# Nanobody mutations at the interface with ribosomal protein L7Ae

The target was ribosomal protein L7Ae from Anoxynatronum, a member of a family of RNA-binding proteins. The binder was a nanobody (VHH) of 113 residues. All structures and effects on binding described here were computed, and are best read as informed estimates rather than measurements.

Target sequence: MLGFAARAGKLISGETGSRIAVTKKKAKLMIMAEDAAATTQHEFMQLAERYQTPILKILTRQELGNAIGKSPRAIVVVVDPGFAIQINKRAAE

Starting nanobody: QVQLQESGGGLVQPGGSLRLSCAASGTTIRIYTMGWYRQAPGKERELVASIFSSGSTYYAESVEGRFTISRDNVKNTLYLQMNSLKPEDTAMYYCRDQFRNSWGQGTQVTVSS

Predicted complex (target, then binder):
């Protein structure tokens, strides 16, 4: 599902781009890697709280990067509501 | 319609323990990120702990090592085990379905001599 969202142009990845997307209220789902640095986890948990952005913690940084065809990523943001629902549903399977 | 009902709060002495429960209906707590929040008088509501669908957890620094979030997916119930309680843990405690943005009514925890 992540790979399809990436090819459709519905993802923003990386800490800087994700921070901007969340603060502009474009983020429909934030995905945080299980092995993100503690400082990154605290920052993005607080950011998600402030902007009421749903958040998942799944996959390693390497797995998350691989799923979207990129180098390791600590944070990925989904900007499309339909993809956000489907990704959250798949994560619970 | 999501409904969340907290229980287990009360008055406890410093160093004591409490276990909070949040019974959920209209949602499946295994699927959605669930969290415990607290609000002390005159302060903003703050995140205390989260549990994600993967089973991974997150804790605020002020409670890490003392509090444990858990869930029973069969009973659809979220828990917060609070140990080594301090007066500064005094607050109204709420559970939240983060994805659905639903809140419980809260349960009061008071830590006082």
């Amino acid at each position: 599902m992540l790979g399809f969202a990436a090819r459709a142009g519905k993802l923003i990845s990386g800490e800087t781009g994700s921070r901007i997307a969340v603060t502009k209220k474009k983020a429909k789902l934030m995905i945080m890697a299980e092995d993100a640095a503690a400082t990154t986890q605290h920052e993005f948990m607080q950011l998600a709280e402030r902007y009421q952005t749903p958040i998942l913690k799944i996959l390693t940084r390497q797995e998350l990067g691989n799923a979207i065809g990129k180098s390791p990523r600590a944070i990925v943001v989904v900007v499309d509501p339909g993809f956000a629902i489907q990704i959250n549903k798949r994560a619970a399977e | 319609q999501v409904q969340l009902q907290e229980s287990g709060g009360g008055l406890v002495q410093p160093g004591g323990s409490l276990r909070l429960s949040c019974a959920a209906s209209g949602t499946t707590i295994r699927i959605y990120t669930m969290g415990w929040y607290r609000q002390a008088p005159g302060k903003e509501r703050e995140l205390v702990a989260s549990i994600f669908s993967s089973g991974s957890t997150y804790y605020a620094e002020s409670v890490e090592g003392r509090f444990t979030i858990s869930r029973d997916n069969v009973k659809n119930t979220l828990y917060l085990q609070m140990n080594s309680l301090k007066p500064e843990d005094t607050a109204m405690y709420y559970c939240r379905d983060q994805f659905r943005n639903s809140w419980g009514q809260g349960t009061q925890v008071t830590v006082s001599s």

Residues are numbered sequentially along each chain, not by an antibody scheme. The site on the target centred on a strand running from Ile55 to Ile58. On one side lay a helix carrying His42, Met45 and Glu49, and on the other the C-terminal helix carrying Asn88 and Ala92. In the starting model, the nanobody's CDR2 covered the strand and reached His42, CDR1 met Ala92, and CDR3 touched Pro54 and Glu49. Each mutant was built on, and compared with, the best design so far, called the template.

## The CDR2 and CDR1 loops

The Y58L mutation in CDR2 was predicted to be strongly destabilizing for binding. The binder's Tyr58 had hydrogen-bonded to the target's His42 and rested against His42 and Met45. With leucine, the complex could not be modelled reliably. Leucine is hydrophobic but lacks both the ring and the hydroxyl, and either loss may have mattered.

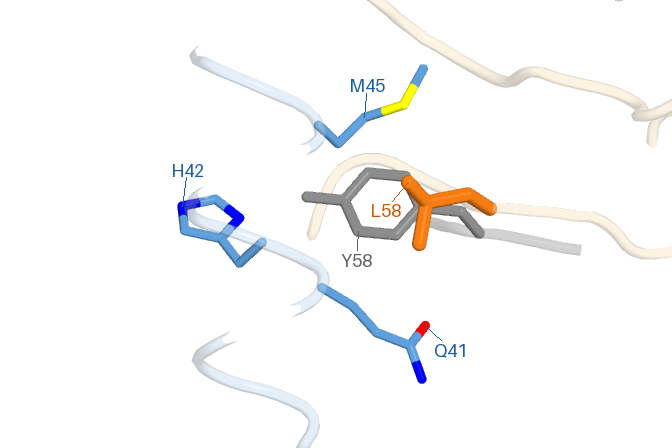
Y58L beside target Gln41, His42 and Met45, with the old side chain in gray, the new one in orange and target residues in blue. Here and below, any dashes link polar atoms that lie close in one sampled model; the text goes by what most predictions agree on, which may be fewer bonds.

In silico, the affinity of the CDR1 double mutant T28N/I29L was on par with that of the template. Neither position held a steady contact with the target before or after, which probably explains the tolerance. The binder's Phe99 gained a contact with the target's Leu29, without evident benefit, and the starting design remained the template.

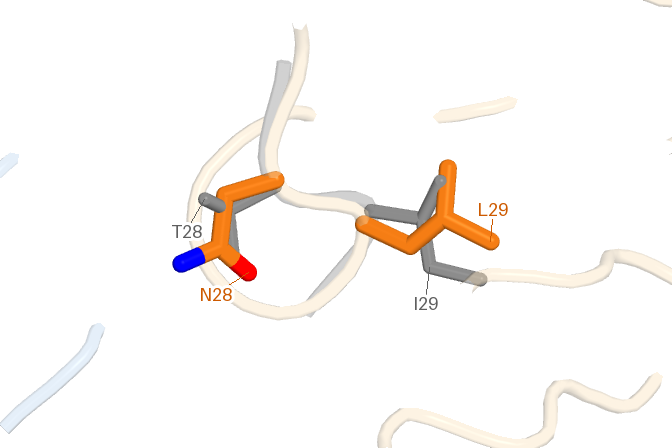
T28N and I29L, with no target residue close enough to be drawn.

Calculations indicated that S54N, in CDR2, disfavored complex formation. The binder's Ser54 had formed a hydrogen bond to the backbone of target Lys57 and lain against Ile58. The asparagine mutant had no dependable binding geometry. Its longer side chain may have been unable to make the same short-range bond to the strand.

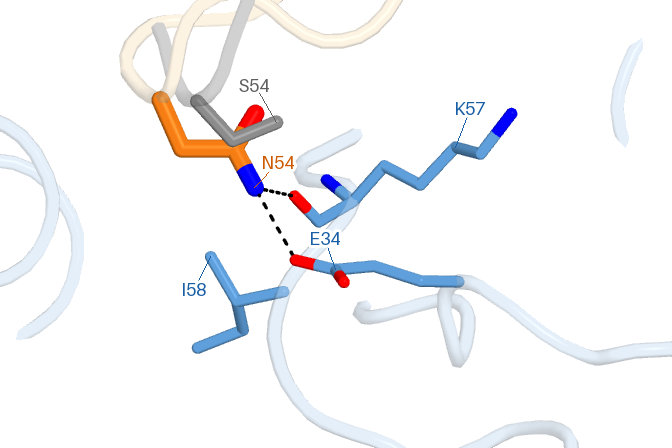
S54N with target Glu34, Lys57 and Ile58.

Combining I31D in CDR1 with Y58T in CDR2 was expected to weaken the complex greatly. The binder's Ile31 had touched the target's Ala92, and the mutant's placement on the target was uncertain. A charge beside that nonpolar residue could be costly, as could losing Tyr58 from His42 and Met45, but the two effects could not be separated.

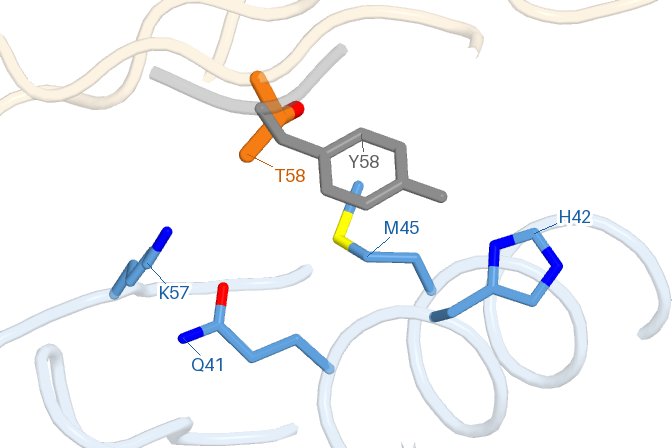
Y58T with target Gln41, His42, Met45 and Lys57.

## CDR1 and the C-terminal helix

The I31F mutation in CDR1 was judged by the calculations to leave the nanobody better able to bind. Phenylalanine kept the contact with target Ala92, and its backbone gained a hydrogen bond to target Asn88. Because that bond came from the main chain, the ring presumably helped by changing how the loop sat against the helix. This mutant became the template.

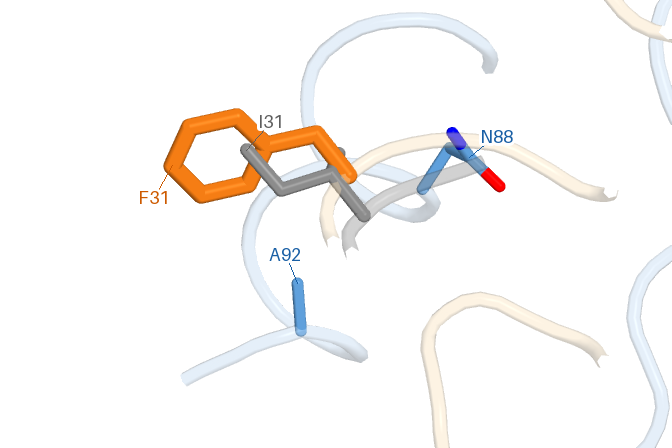
I31F with target Asn88 and Ala92.

At the same position, F31Y was predicted to give a better binder than the template. Tyrosine gave up the backbone bond to Asn88 but lay against both Lys89 and Ala92 of the target. The binder's Arg30 also settled against Ala92, and its Phe99 against Ile85. A ring with a polar tip may suit a lysine, which offers a hydrocarbon stem ending in a charge. Tyr31 was carried forward.

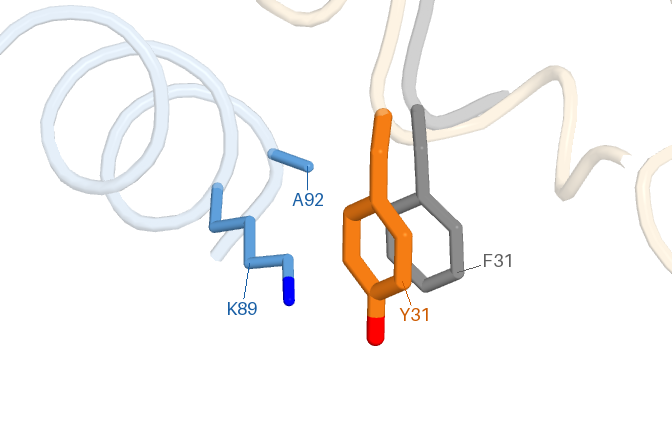
F31Y with target Lys89 and Ala92.

Made alone, T28N in CDR1 was computed to be about neutral for binding. The position again had no lasting contact with the target. Elsewhere, the binder's Tyr31 gained a backbone bond to target Asn88, while Arg30 lost its packing against target Ala92 and framework Glu61 lost a hydrogen bond it had formed with target His42. These shifts apparently balanced or mattered little, and the mutation was not kept.

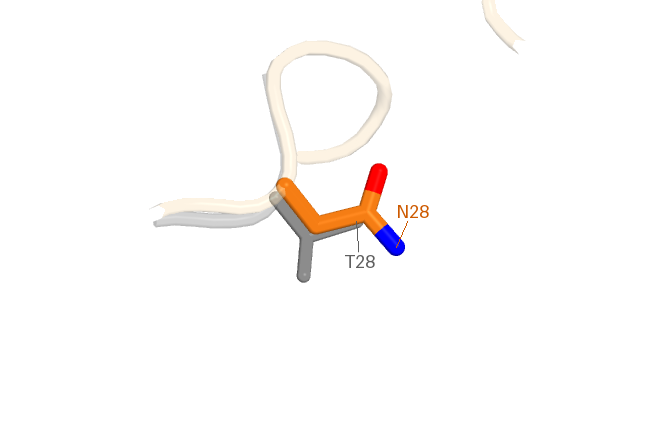
T28N, with no target residue near enough to be shown.

With R30D, also in CDR1, modelled affinity declined sharply. Arg30 had lain against target Ala92 and hydrogen-bonded to its backbone, whereas aspartate only grazed it. Contacts from the binder's Ser53, Ser54 and Glu61 were also lost. Aspartate is short, cannot donate a hydrogen bond from its charged side chain, and was probably repelled near the helix's C-terminal end and the target's Glu93.

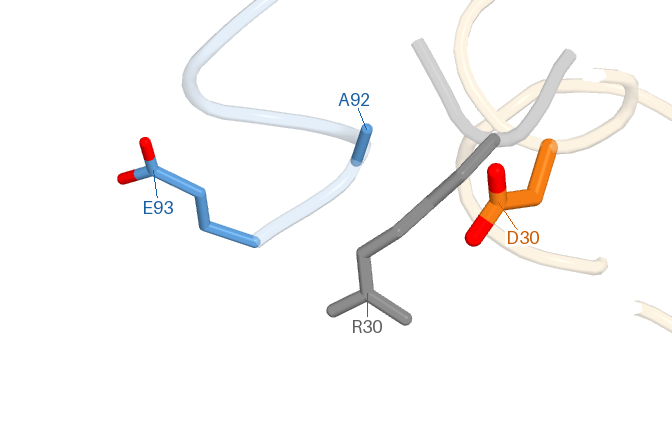
R30D with target Ala92 and Glu93.

## The central strand and Met45

Calculations indicated that T33Y, in CDR1, strongly disfavored complex formation. Thr33 had hydrogen-bonded to the backbone of target Ile55. Tyrosine instead contacted Met45 and Ile55 and bonded to Glu49, and the binder's Ser56 gained a bond to the backbone of target Lys57. However, the binder's Arg30, Tyr31 and Ser53 each lost a contact with the C-terminal helix. The bulky ring seemed to gain local contacts at the cost of the overall fit.

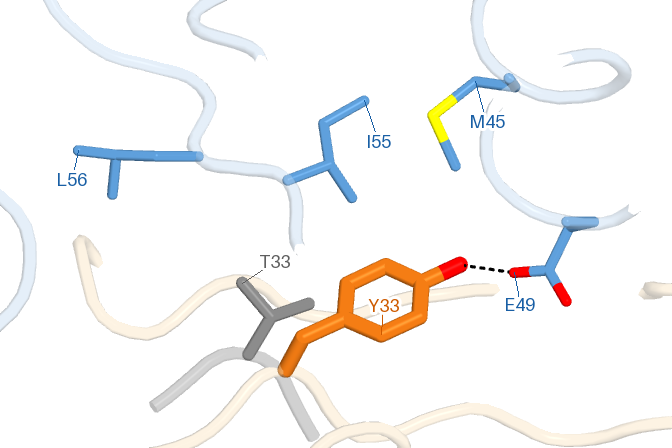
T33Y with target Met45, Glu49, Ile55 and Leu56.

The CDR2 mutation S50R was expected to weaken the complex severely. Ser50 had only brushed the target's Met45, and no convincing arrangement emerged with arginine. Although target Glu49 offered an opposite charge nearby, it already formed a salt bridge with the binder's Arg96. There was probably too little room here for a long, charged side chain.

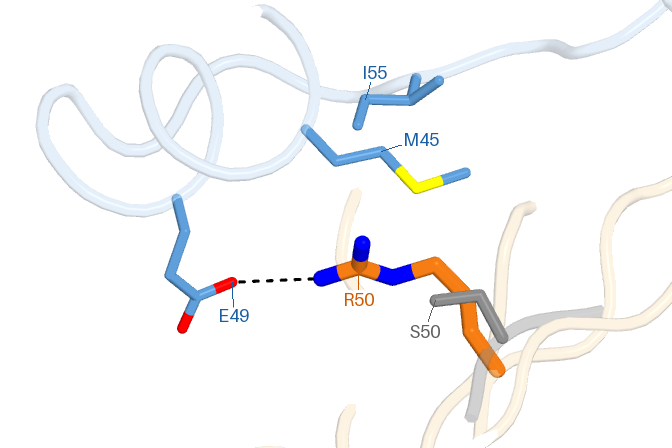
S50R with target Met45, Glu49 and Ile55.

In the models, F52Y in CDR2 left the nanobody much less able to bind. Phe52 had nestled against target Met45, Ile55, Leu56 and Lys57. Tyrosine kept the strand contacts but lost Met45, while the binder's Ser56 and Thr57 lost contacts with Lys57, and its Tyr58 lost one with target Gln41. The added hydroxyl found no hydrogen-bond partner on the target and probably displaced the loop from a snug, largely nonpolar site.

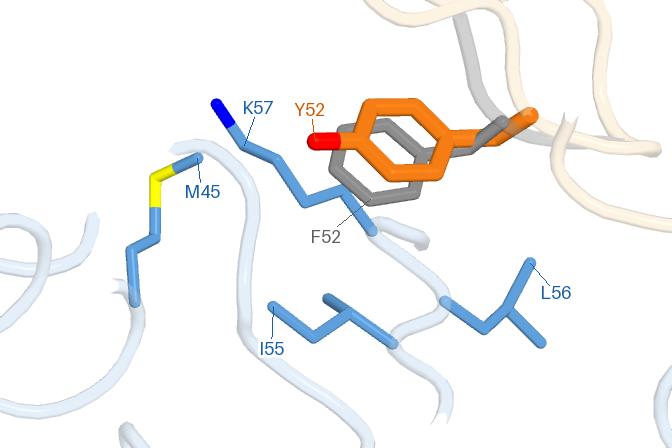
F52Y with target Met45, Ile55, Leu56 and Lys57.

Together, T33I in CDR1 and Y58A in CDR2 were predicted to make a far poorer binder. The docking of this mutant was unresolved. Isoleucine lacks the hydroxyl with which Thr33 could bond to the target's Ile55 backbone, and alanine lacks the ring that had spanned target Gln41, His42 and Met45. Either mutation, or both, could have been responsible.

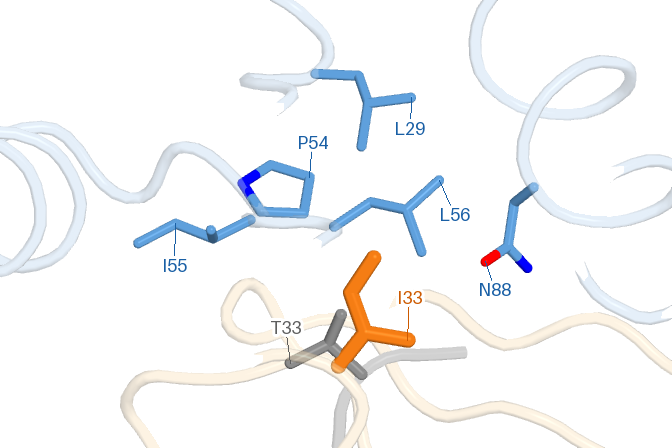
T33I with target Leu29, Pro54, Ile55, Leu56 and Asn88.

## The margins of the site

The CDR1 mutation Y31N was computed to be destabilizing for binding. Asparagine made a backbone bond to target Asn88 but lost tyrosine's contacts with Lys89 and Ala92. The binder's Ser53 and Glu61 lost hydrogen bonds, and its Phe99 left target Ile85. The backbone bond, also seen with phenylalanine, was apparently not enough to offset these losses.

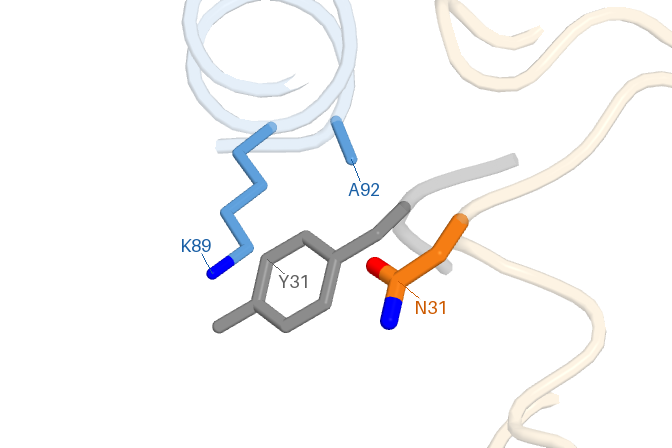
Y31N with target Lys89 and Ala92.

In silico, the affinity of the CDR2 mutant S56D fell far below that of the template. The binder's Ser56 had hydrogen-bonded to target Glu34 and rested against Lys57, and the mutant could not be positioned with any certainty. Aspartate might have paired with the lysine, but it also replaced a hydrogen-bond donor with a negative charge beside Glu34. That repulsion probably dominated.

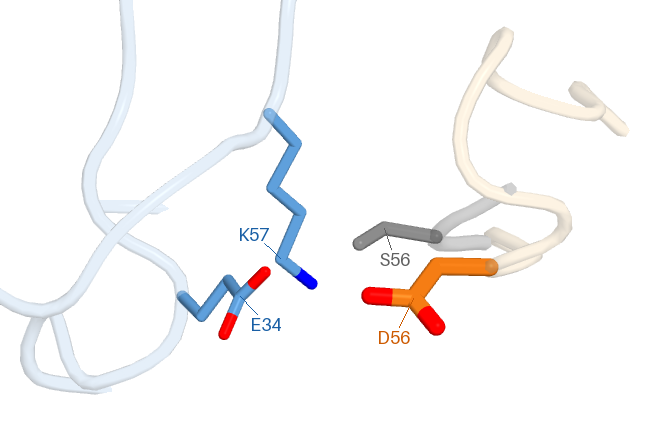
S56D with target Glu34 and Lys57.

## CDR3 and the neighbouring loops

Calculations indicated that Y31L in CDR1, combined with F99W in CDR3, favored complex formation. Leu31 traded the contacts with target Lys89 and Ala92 for a backbone bond to Asn88. Trp99 retained the contacts of Phe99 with target Pro54, Ile85 and Asn88 and added Leu29, suggesting that the larger ring filled this mostly hydrophobic patch better. The binder's Ser53 switched its bond from the backbone of Asn88 to the side chain, and Arg30 lost its packing against Ala92. This mutant alone could not apportion the credit, and both mutations entered the template.

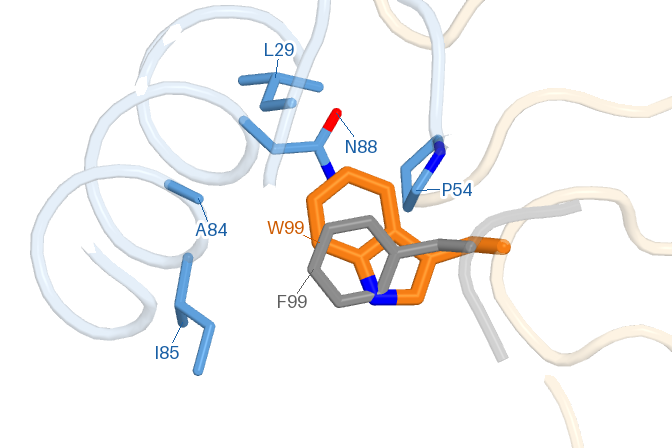
F99W with target Leu29, Pro54, Ala84, Ile85 and Asn88.

The CDR3 pair W99F and R100Y was expected to weaken the complex greatly. Unlike tryptophan, Phe99 held no steady target contact in this mutant, and position 100 made none as either arginine or tyrosine. The binder's Leu31 and Ser53 lost their bonds to target Asn88, and Glu61 lost its bond to His42. The loosening thus extended beyond CDR3, though the share due to R100Y was unclear.

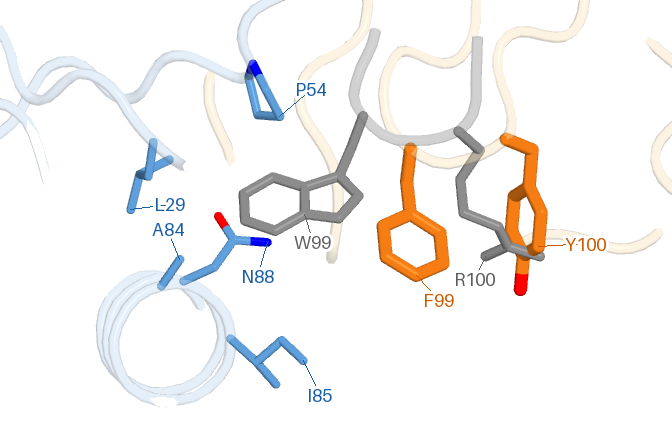
W99F and R100Y with target Leu29, Pro54, Ala84, Ile85 and Asn88.

W99F by itself was predicted to leave the nanobody much less able to bind. Phenylalanine touched target Leu29, Pro54, Leu56 and Asn88 but no longer Ile85, and the binder's Ser53 lost its bond to Asn88. Since Leu31 was still present, this mutant isolated the value of tryptophan in that background. Its larger ring probably bridged the patch to the C-terminal helix more fully.

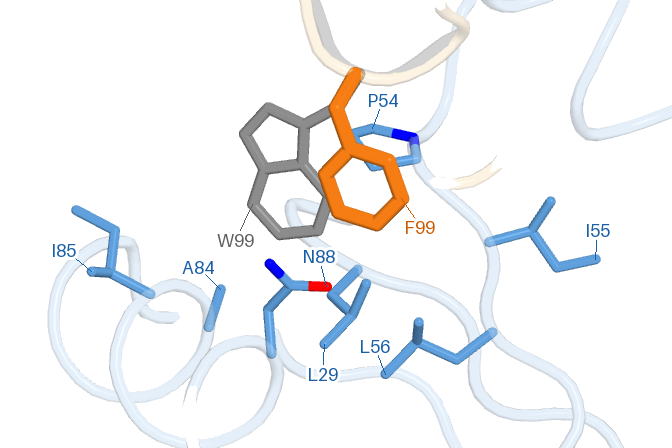
W99F with target Leu29, Pro54, Ile55, Leu56, Ala84, Ile85 and Asn88.

Against the template, S54T in CDR2 was predicted to give a poorer binder. Threonine preserved the bond to the target's Lys57 backbone and the contact with Ile58, so the local contacts did not explain the decline. The binder's Ser53 and Glu61 lost their bonds to target Asn88 and His42, respectively, perhaps because the extra methyl group shifted the loop.

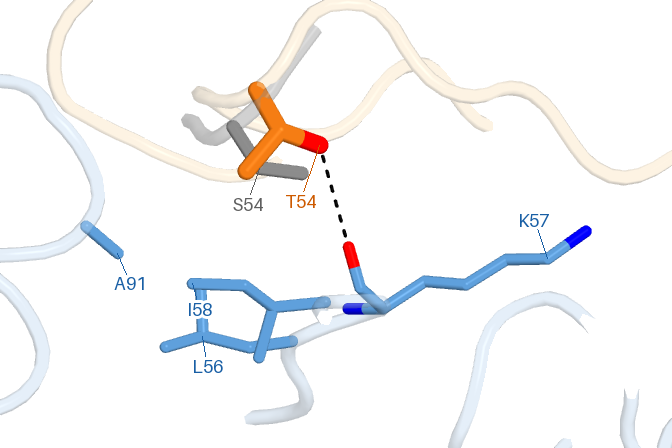
S54T with target Leu56, Lys57, Ile58 and Ala91.

## The whole interface

The best design differed from the start by I31L and F99W, with position 31 having passed through phenylalanine and tyrosine. Its predicted binding was far better than that of the starting nanobody, and its interface was modelled with confidence.

Final nanobody: QVQLQESGGGLVQPGGSLRLSCAASGTTIRLYTMGWYRQAPGKERELVASIFSSGSTYYAESVEGRFTISRDNVKNTLYLQMNSLKPEDTAMYYCRDQWRNSWGQGTQVTVSS

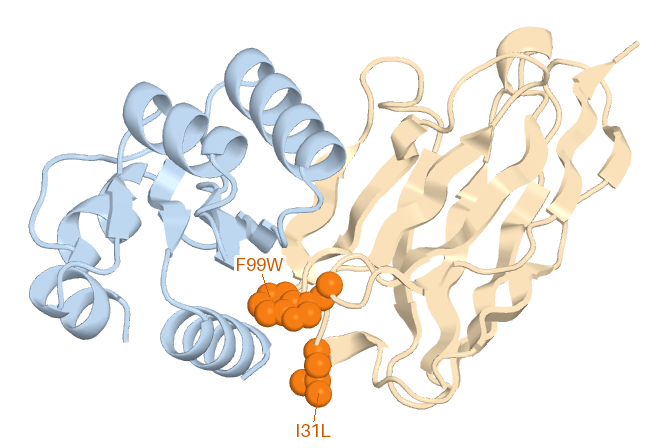
The final complex, with the target in pale blue, the binder in pale orange and the side chains that differ from the start as orange spheres.

The predictions favored small hydroxyl-bearing binder residues along the target's strand: Thr33 for the Ile55 backbone, Ser54 for the Lys57 backbone and Ser56 for Glu34. Among them, position 52 suited a plain phenylalanine ring. On one flank, they favored Tyr58 against target His42 and Met45, while the binder's Tyr37 and Arg96, which were never varied, engaged Glu49. On the other, they favored tryptophan at 99 over target Leu29, Pro54 and Ile85, and arginine at 30 for the Ala92 backbone. Position 31 accepted an aromatic residue, or leucine when paired with Trp99, although leucine's own merit was not established. Binder positions 28 and 29 tolerated the conservative changes tried.

The predictions argued against added bulk at binder positions 33, 50, 52 and 54, and against aspartate at 30 or 56, near the target's acidic groups. They also disfavored a small polar residue at 31 and smaller side chains at 58 or 99. Overall, they favored large rings on the flanking helices and a close, uncrowded fit along the strand.